Nanobody replacements against a TonB C-terminal domain-containing protein

The target was a TonB C-terminal domain-containing protein from Helicobacteraceae.

Target sequence: MGEEEQEFLEDNLRTIGAITQRYLKYPSIAGQLGQEGINAVEFYLHPNGDISDLRLIRSVGYTLLDKNSLKTIEVAYKDYPRPKTKTKIRIKVYYKIYGR

Starting nanobody, numbered sequentially rather than by an antibody scheme: DVQLVESGGGLVQAGGSLGLSCAASGTTSVALAMGWYRQAPGKQREMVATSAIASPPIYADSAKGRFTISRDNAKNTVYLQMNSLKPEDTAVYYCNYVKNEGPGSVKSYWGQGTQVTVSS

Here is the predicted structure of the unmutated complex.
């Protein structure tokens, strides 16, 4: 990983995570079934703001949540900061149920 | 806080029917999901039926073809019609209400339960 990519991640990865979480809608059925946990996704973020090679790299064990995380990236990426060079992004997506 | 009032439990003979009702109060929002769970003595609580916004109902295998969940969103009320009851359906039935708490978060509320007893 080059110096520009590393600097971008150090400056922006928390912001990308926060933007992703801001768009995150809990699937109604997943909430009803008590599904929660953490999955992780990976993609390339391009200087023009596009993404490529979006994939799940860690499953939470529930298809509804895993698919929802991928769908969320496809909406949220338009608000991400843009790197100078193509940069690999790996982020965790958090689903939490309170009041158990 | 959301409060849940369950009703409709009781004693019934095998082959009979019961209708359960659960009304949610203390909120003006529509539940993300509402459903019914049950717990028999010595067993873990299990899902019976769930009703979620913009989705078909989901039933446990033991309930399919015999139980029907329905929902009145205007009244924040969920119903469970139970037909062809069997002794193994004997349990405390709990109402569940799932509220959206913001990004990536929900809060789950539970009723106190209503006893259903099916005699042979």
């Amino acid at each position: 990983m080059g110096e520009e990519e590393q600097e971008f991640l150090e400056d922006n990865l928390r912001t990308i995570g926060a933007i992703t979480q801001r768009y995150l809608k809990y699937p109604s059925i997943a909430g009803q079934l008590g599904q929660e946990g953490i999955n992780a996704v990976e993609f390339y973020l391009h200087p023009n703001g596009d993404i490529s090679d979006l994939r799940l790299i860690r499953s939470v064990g529930y298809t509804l949540l895993d698919k929802n995380s991928l769908k969320t990236i496809e909406v949220a990426y338009k608000d991400y900061p843009r790197p100078k060079t193509k940069t690999k992004i790996r982020i965790k997506v958090y689903y939490k149920i309170y009041g158990r | 806080d959301v409060q849940l009032v369950e009703s409709g439990g009781g004693l019934v003979q095998a082959g009979g029917s019961l209708g359960l009702s659960c009304a949610a109060s203390g909120t003006t929002s529509v539940a993300l999901a509402m459903g019914w769970y049950r717990q028999a003595p010595g067993k873990q609580r299990e899902m019976v039926a769930t009703s979620a916004i913009a989705s078909p109902p989901i039933y446990a295998d033991s309930a399919k073809g015999r139980f029907t969940i329905s929902r009145d969103n205007a009244k924040n009320t969920v119903y469970l019609q139970m037909n062809s009851l069997k002794p193994e359906d004997t349990a405390v039935y709990y109402c569940n209400y799932v509220k959206n708490e913001g990004p990536g978060s929900v809060k789950s509320y539970w009723g106190q339960g209503t006893q259903v007893t099916v005699s042979s």

Every structure and binding outcome described here came from computational prediction, and none was measured.

Once P103F/G104R was introduced, the predicted interaction between binder and target weakened. In the starting CDR3, Pro103 had rested against target Gln21 and Arg22, and Gly104 had formed main-chain hydrogen bonds with target Leu24 and Lys96. The candidate could not be placed reliably on the target. Two bulky side chains may have crowded this close approach of the backbones, though neither was tested alone. The starting sequence remained the working design.

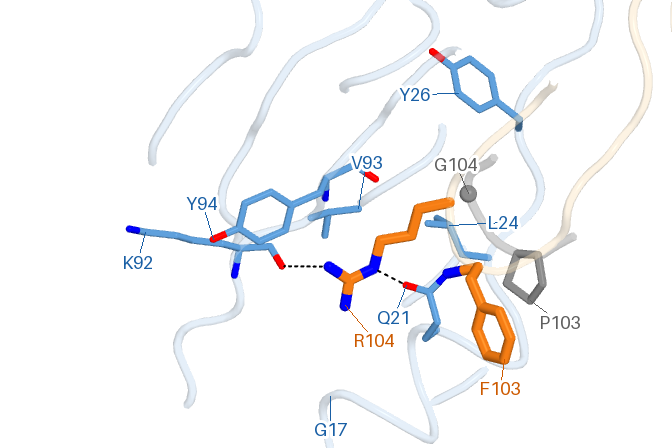
G104R/P103F is shown near target Gln21, Leu24, Tyr26 and Tyr94, with old side chains gray, new ones orange and target residues blue. Each close-up shows one of several predicted models, with close polar atoms joined by dashes; the discussion ignores those that don't recur across predictions.

Relative to the working design, A33Y/I58Y/P103W/V106D weakened the modelled association. Binder Ala33 had contacted target Gln32, and binder Ile58 had grazed target Ile29 and Leu33. Binder Val106 had lain against target Tyr26 and Ile97 while its backbone paired with target Lys96 and Tyr98. No dependable binding geometry emerged. A carboxylate in the largely nonpolar setting of position 106 was a plausible cost, but so were the three new aromatic rings. The candidate was dropped.

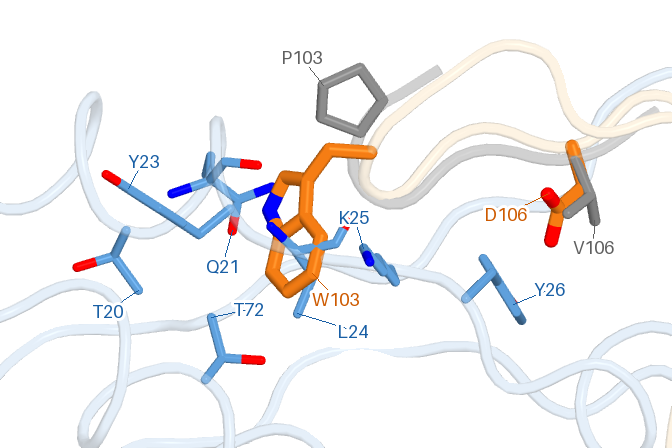
V106D/P103W is shown with the variant laid onto the earlier design's pose, near target Gln21, Leu24 and Tyr26.

For the L32D/V106M candidate, the predicted strength of binding grew. Binder Met106 kept the main-chain bonds to target Lys96 and Tyr98 and the contact with target Tyr26, and it reached target Gly31 where valine had touched Ile97. In CDR1, Asp32 only brushed target Ser28, against which leucine had packed. The longer, flexible methionine may have fitted better beside the target helix, although the gain could not be assigned to either replacement. Both entered the working design.

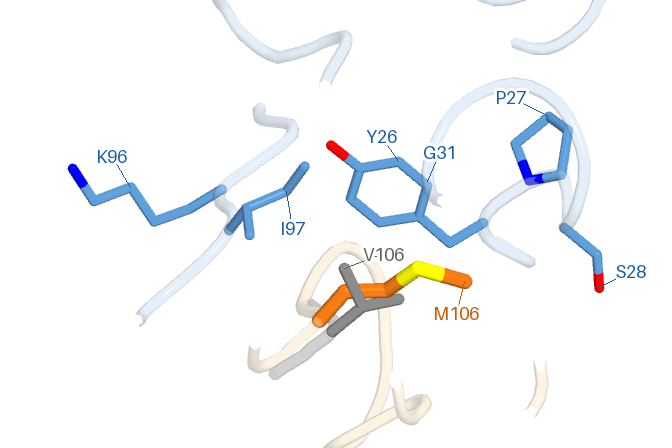
V106M is shown with target Tyr26, Gly31, Lys96 and Ile97.

The change D32N/S108L was computed to be destabilizing for binding. Binder Asn32 stayed as marginal to target Ser28 as aspartate had been. Binder Leu108 preserved the serine's backbone bond to target Tyr98 and added packing against target Ile97. Elsewhere, however, binder Gly104 lost its bond to target Leu24, and binder Met106 lost touch with target Gly31. This suggested that a new hydrophobic contact had come at the price of a poorer seat for the rest of CDR3. Neither replacement was kept.

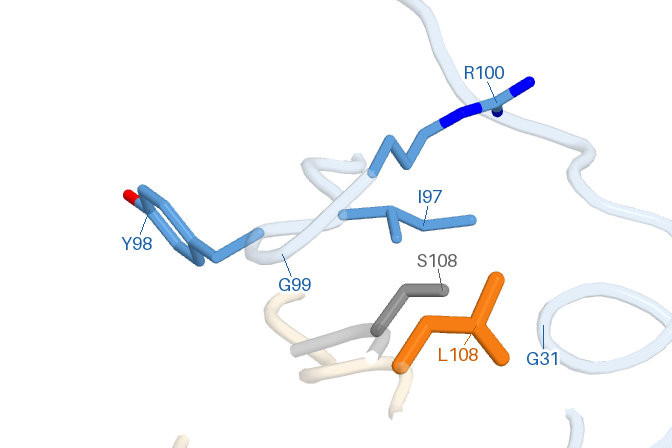
S108L is shown with target Ile97, Tyr98 and Gly99.

With D32L/K99R/S105T/M106V in place, the predicted interaction weakened. Binder Leu32 and Val106 returned to their starting contacts, with valine meeting target Ile97 instead of Gly31. Binder Thr105 lay against target Tyr98 as serine had, and binder position 99 made no lasting contact as either lysine or arginine. The result was consistent with the Asp32 and Met106 pair being preferable, though the other two replacements could have contributed. The working design stood.

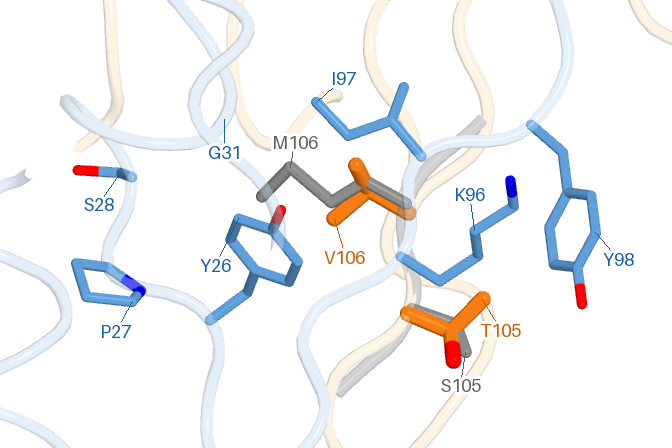
M106V/S105T is shown with target Tyr26, Gly31, Ile97 and Tyr98.

Compared with the working design, K107F/S108G greatly weakened the predicted association. Binder Lys107 had leaned on target Tyr98, and binder Ser108 had bonded to that residue's backbone. The candidate had no trustworthy placement and was discarded. Glycine can make the same backbone bond, but its flexibility may have loosened the pairing with the target strand, and a rigid phenyl ring may have been a poor substitute for lysine's pliable chain.

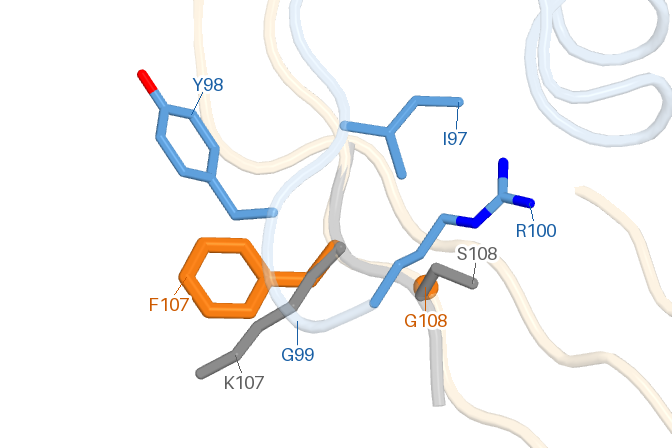
S108G/K107F is shown with target Ile97, Tyr98, Gly99 and Arg100.

For M106H/K107V, the computed strength of binding shrank sharply. The binder had used Met106 to cover target Tyr26 and Gly31, and Lys107 to contact target Tyr98. The new complex was too uncertain for its contacts to be read. Histidine is more polar and less adaptable than methionine, and valine has less reach than lysine, so either could have spoiled the packing. Neither was carried forward.

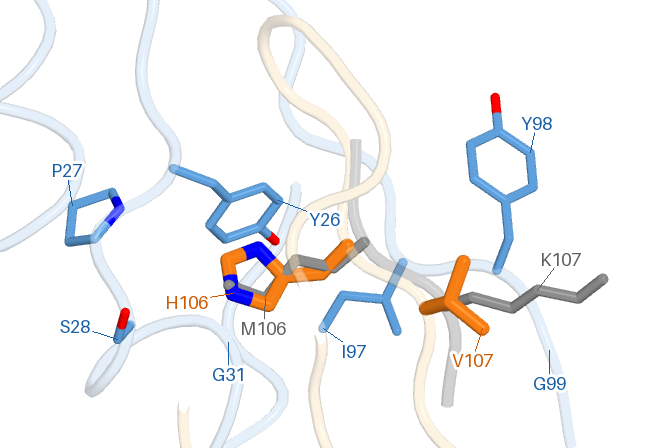
M106H/K107V is shown with target Tyr26, Gly31 and Tyr98.

The prediction for I58L/N100I was strongly destabilizing for binding. Both binder positions had been peripheral, with Ile58 in CDR2 skimming target Ile29 and Leu33, and Asn100 in CDR3 skimming target Tyr26. Such light contacts did not explain why the candidate lacked a reliable pose. An effect on the binder's own loop shape was possible, and the working design was left unchanged.

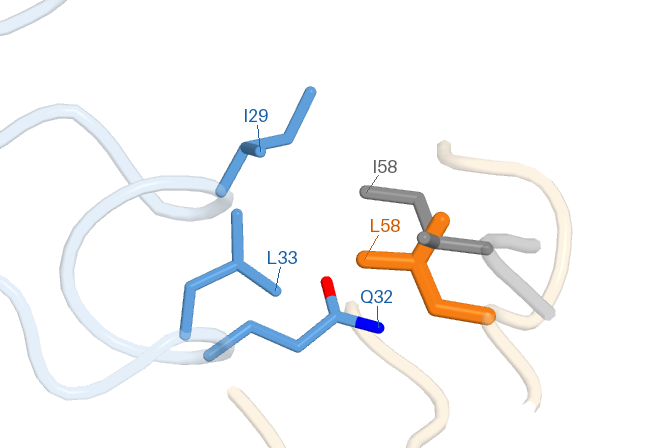
I58L is shown with target Ile29, Gln32 and Leu33.

Once S105H/M106W/K107Q/S108F was introduced, the modelled interaction became much weaker. These replacements rewrote the whole CDR3 segment that had run alongside target Lys96 to Tyr98, and no convincing complex was obtained. Main-chain pairing needs side chains that let two backbones come close, and three new ring-bearing residues may have prevented that. The candidate was set aside.

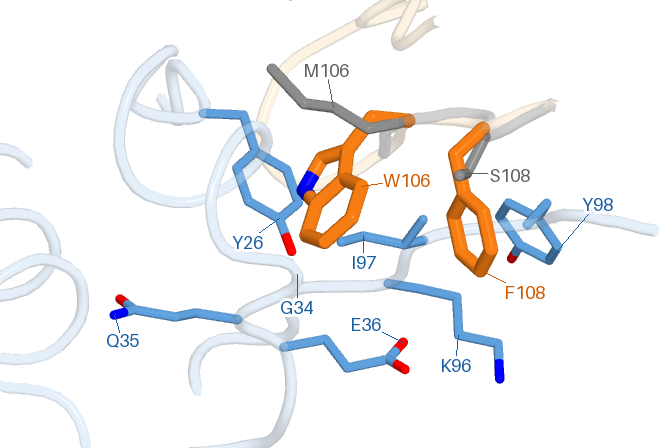
M106W/S108F is shown with the variant laid onto the earlier design's pose, near target Tyr26, Lys96, Ile97 and Tyr98.

Relative to the working design, A33D/A52G/G104K/S105R greatly weakened the expected association. All four binder residues had been small and close to the target: Ala33 at target Gln32, Ala52 at target Ser28, Gly104 at the backbone of target Leu24 and Lys96, and Ser105 at target Tyr98. The candidate's position on the target was unresolved. Long, positive side chains near target Lys96 may have brought both crowding and repulsion, though the replacements facing the helix could also have mattered. None was retained.

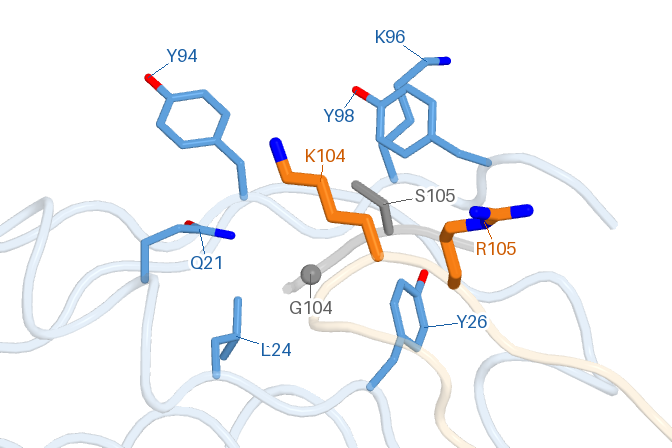
G104K/S105R is shown with target Leu24, Tyr94, Lys96 and Tyr98.

For the G104S/M106T candidate, predicted binding strength fell steeply. Without a credible pose, neither the backbone bonds at binder position 104 nor the packing of position 106 against target Tyr26 and Gly31 could be assessed. Short, polar threonine may have covered that surface poorly, but this pair could not separate its effect from that of the serine. The working design stayed as it was.

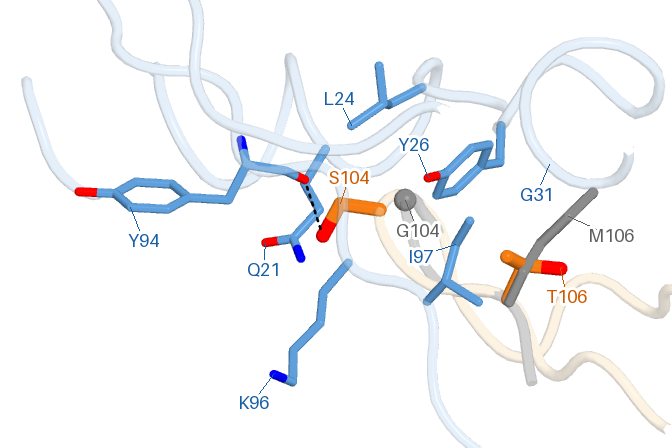
M106T/G104S is shown with target Gln21, Leu24, Tyr26 and Gly31.

The change S55R/Y109S was modelled as strongly destabilizing for binding. Binder Arg55 contacted target Ile29 as serine had, but nearby binder Ala52 came away from target Ser28. Binder position 109 had no consistent target contact before or after. Arginine may have displaced CDR2, or removing the tyrosine may have deprived CDR3 of internal support. Both replacements were dropped.

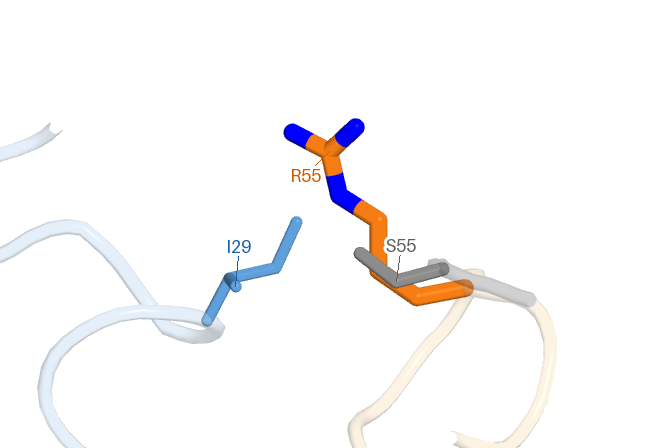
S55R is shown with target Ile29.

After P56S/M106P was introduced, the predicted interaction weakened greatly. Binder Pro56 had made no regular target contact, whereas binder Met106 had supplied both packing and main-chain bonds to target Lys96 and Tyr98. The candidate could not be positioned with confidence and was not kept. Proline lacks a backbone amide hydrogen and fits poorly within paired strands, which made position 106 the likelier cause, though it was not isolated.

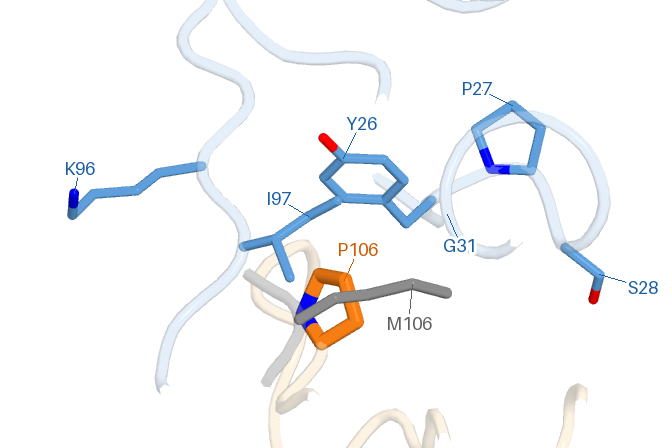
M106P is shown with target Tyr26, Gly31, Lys96 and Ile97.

Against the working design, S51L/V98M strengthened the predicted association. At the base of CDR3, binder Met98 packed against target Ile97, whereas valine had met target Gly31. Binder Leu51, like the serine, only grazed target Gln32. The hydrogen bond from binder framework Tyr37 to the backbone of target Gln32 disappeared, as did the contact of binder Ala52 with target Ser28. The new nonpolar contact may have outweighed these losses, but the two replacements were not tested separately. Both joined the working design.

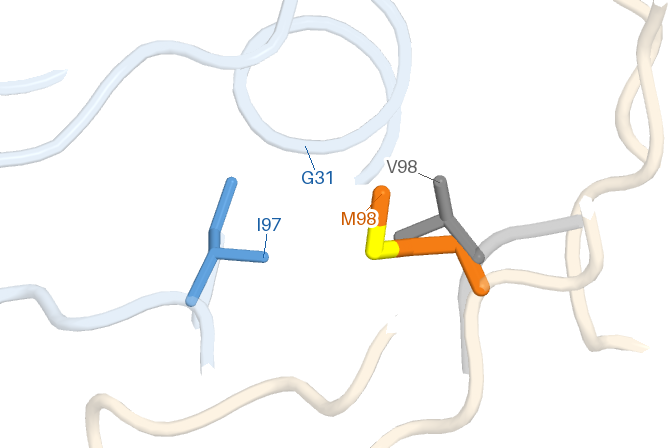
V98M is shown with target Gly31 and Ile97.

For S55G/M106Y, the computed strength of binding stayed about the same. Binder Tyr106 kept the backbone pairing and touched target Ile97 in addition to Tyr26 and Gly31, so an aromatic ring could be accommodated here. Binder Gly55 gave up the faint contact that serine now made with target Gln32. Binder Thr50 also lost its hydrogen bond to that glutamine, and binder Pro103 left target Gln21. Gains and losses may have cancelled, and the working design was retained.

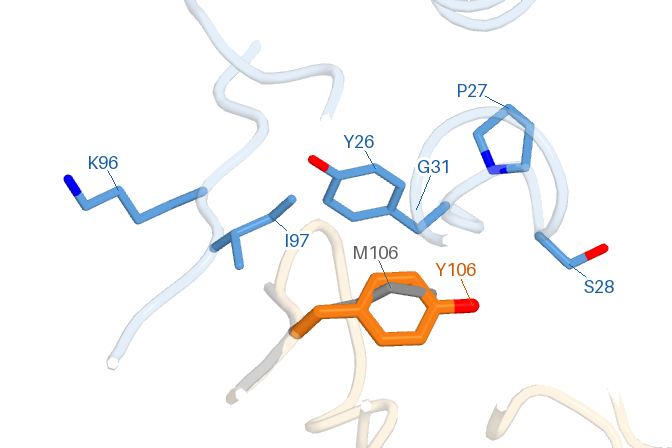
M106Y is shown with target Tyr26, Gly31 and Ile97.

The predicted verdict on T50P/L51S/M98V/G104S was stabilizing for binding. Binder Pro50 gave up threonine's hydrogen bond to target Gln32 but packed against both Gln32 and Leu33. The binder's restored Ser51 bonded to target Gln32 through its backbone, and its restored Val98 moved from target Ile97 back to Gly31. Binder Ser104 kept the main-chain bond to target Lys96, exchanged the one to target Leu24 for packing, and added hydrogen bonds to target Gln21 and the backbone of target Tyr94.

In the same candidate, binder Asp32 gained a hydrogen bond to target Ser28, and binder Ala33 gained contact with that serine and a bond from its backbone to target Gln32. Binder Ile58 lost contact with target Leu33. The richer polar network plausibly explained the improvement, although no single replacement could be credited. Serine's fit at 104 also pointed toward threonine, or the combination, as the trouble in G104S/M106T. All four replacements were adopted.

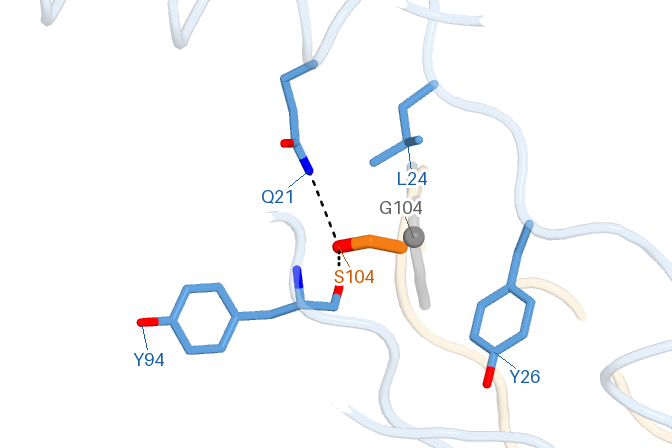
G104S is shown with target Gln21, Leu24, Tyr26 and Tyr94.

This candidate was the best overall. It differed from the start by L32D/T50P/G104S/V106M, had a confidently modelled interface, and was predicted to bind far better than the starting nanobody.

Final sequence: DVQLVESGGGLVQAGGSLGLSCAASGTTSVADAMGWYRQAPGKQREMVAPSAIASPPIYADSAKGRFTISRDNAKNTVYLQMNSLKPEDTAVYYCNYVKNEGPSSMKSYWGQGTQVTVSS

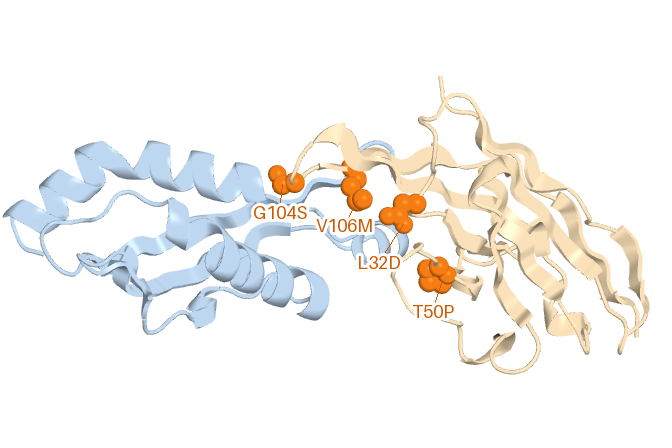
The whole final complex is shown with the target pale blue, the binder pale orange and the side chains that differ from the start as orange spheres.

The predictions favored a binder whose CDR3 paired with the target strand at Lys96 and Tyr98 through the backbone of positions 104, 106 and 108. Binder position 104 suited a small residue, with serine offering extra hydrogen bonds. Position 106 suited a largely nonpolar side chain against target Tyr26: methionine featured in the best design, and valine and tyrosine were accommodated. Around them, binder Pro103 lay against target Gln21 and Leu24, while binder Ser105 and Lys107 contacted target Tyr98.

At the target helix, the predictions favored compact binder residues. Asp32 bonded to target Ser28, and Ala33, Pro50, Ala52, Ser55 and Val98 fitted along the surface from target Ser28 to Leu33. Target Gln32 was held by hydrogen bonds from binder Ala33, Gly35, Tyr37, Ser51 and Asn96.

The choices to avoid were inferred only from combined replacements. They included long, positive side chains at binder position 104, aspartate, histidine, threonine or proline at 106, glycine at 108, and several bulky residues at once along the paired segment. The predictions also favored caution at binder positions 58, 100 and 109, where light or absent target contact did not guarantee a harmless replacement.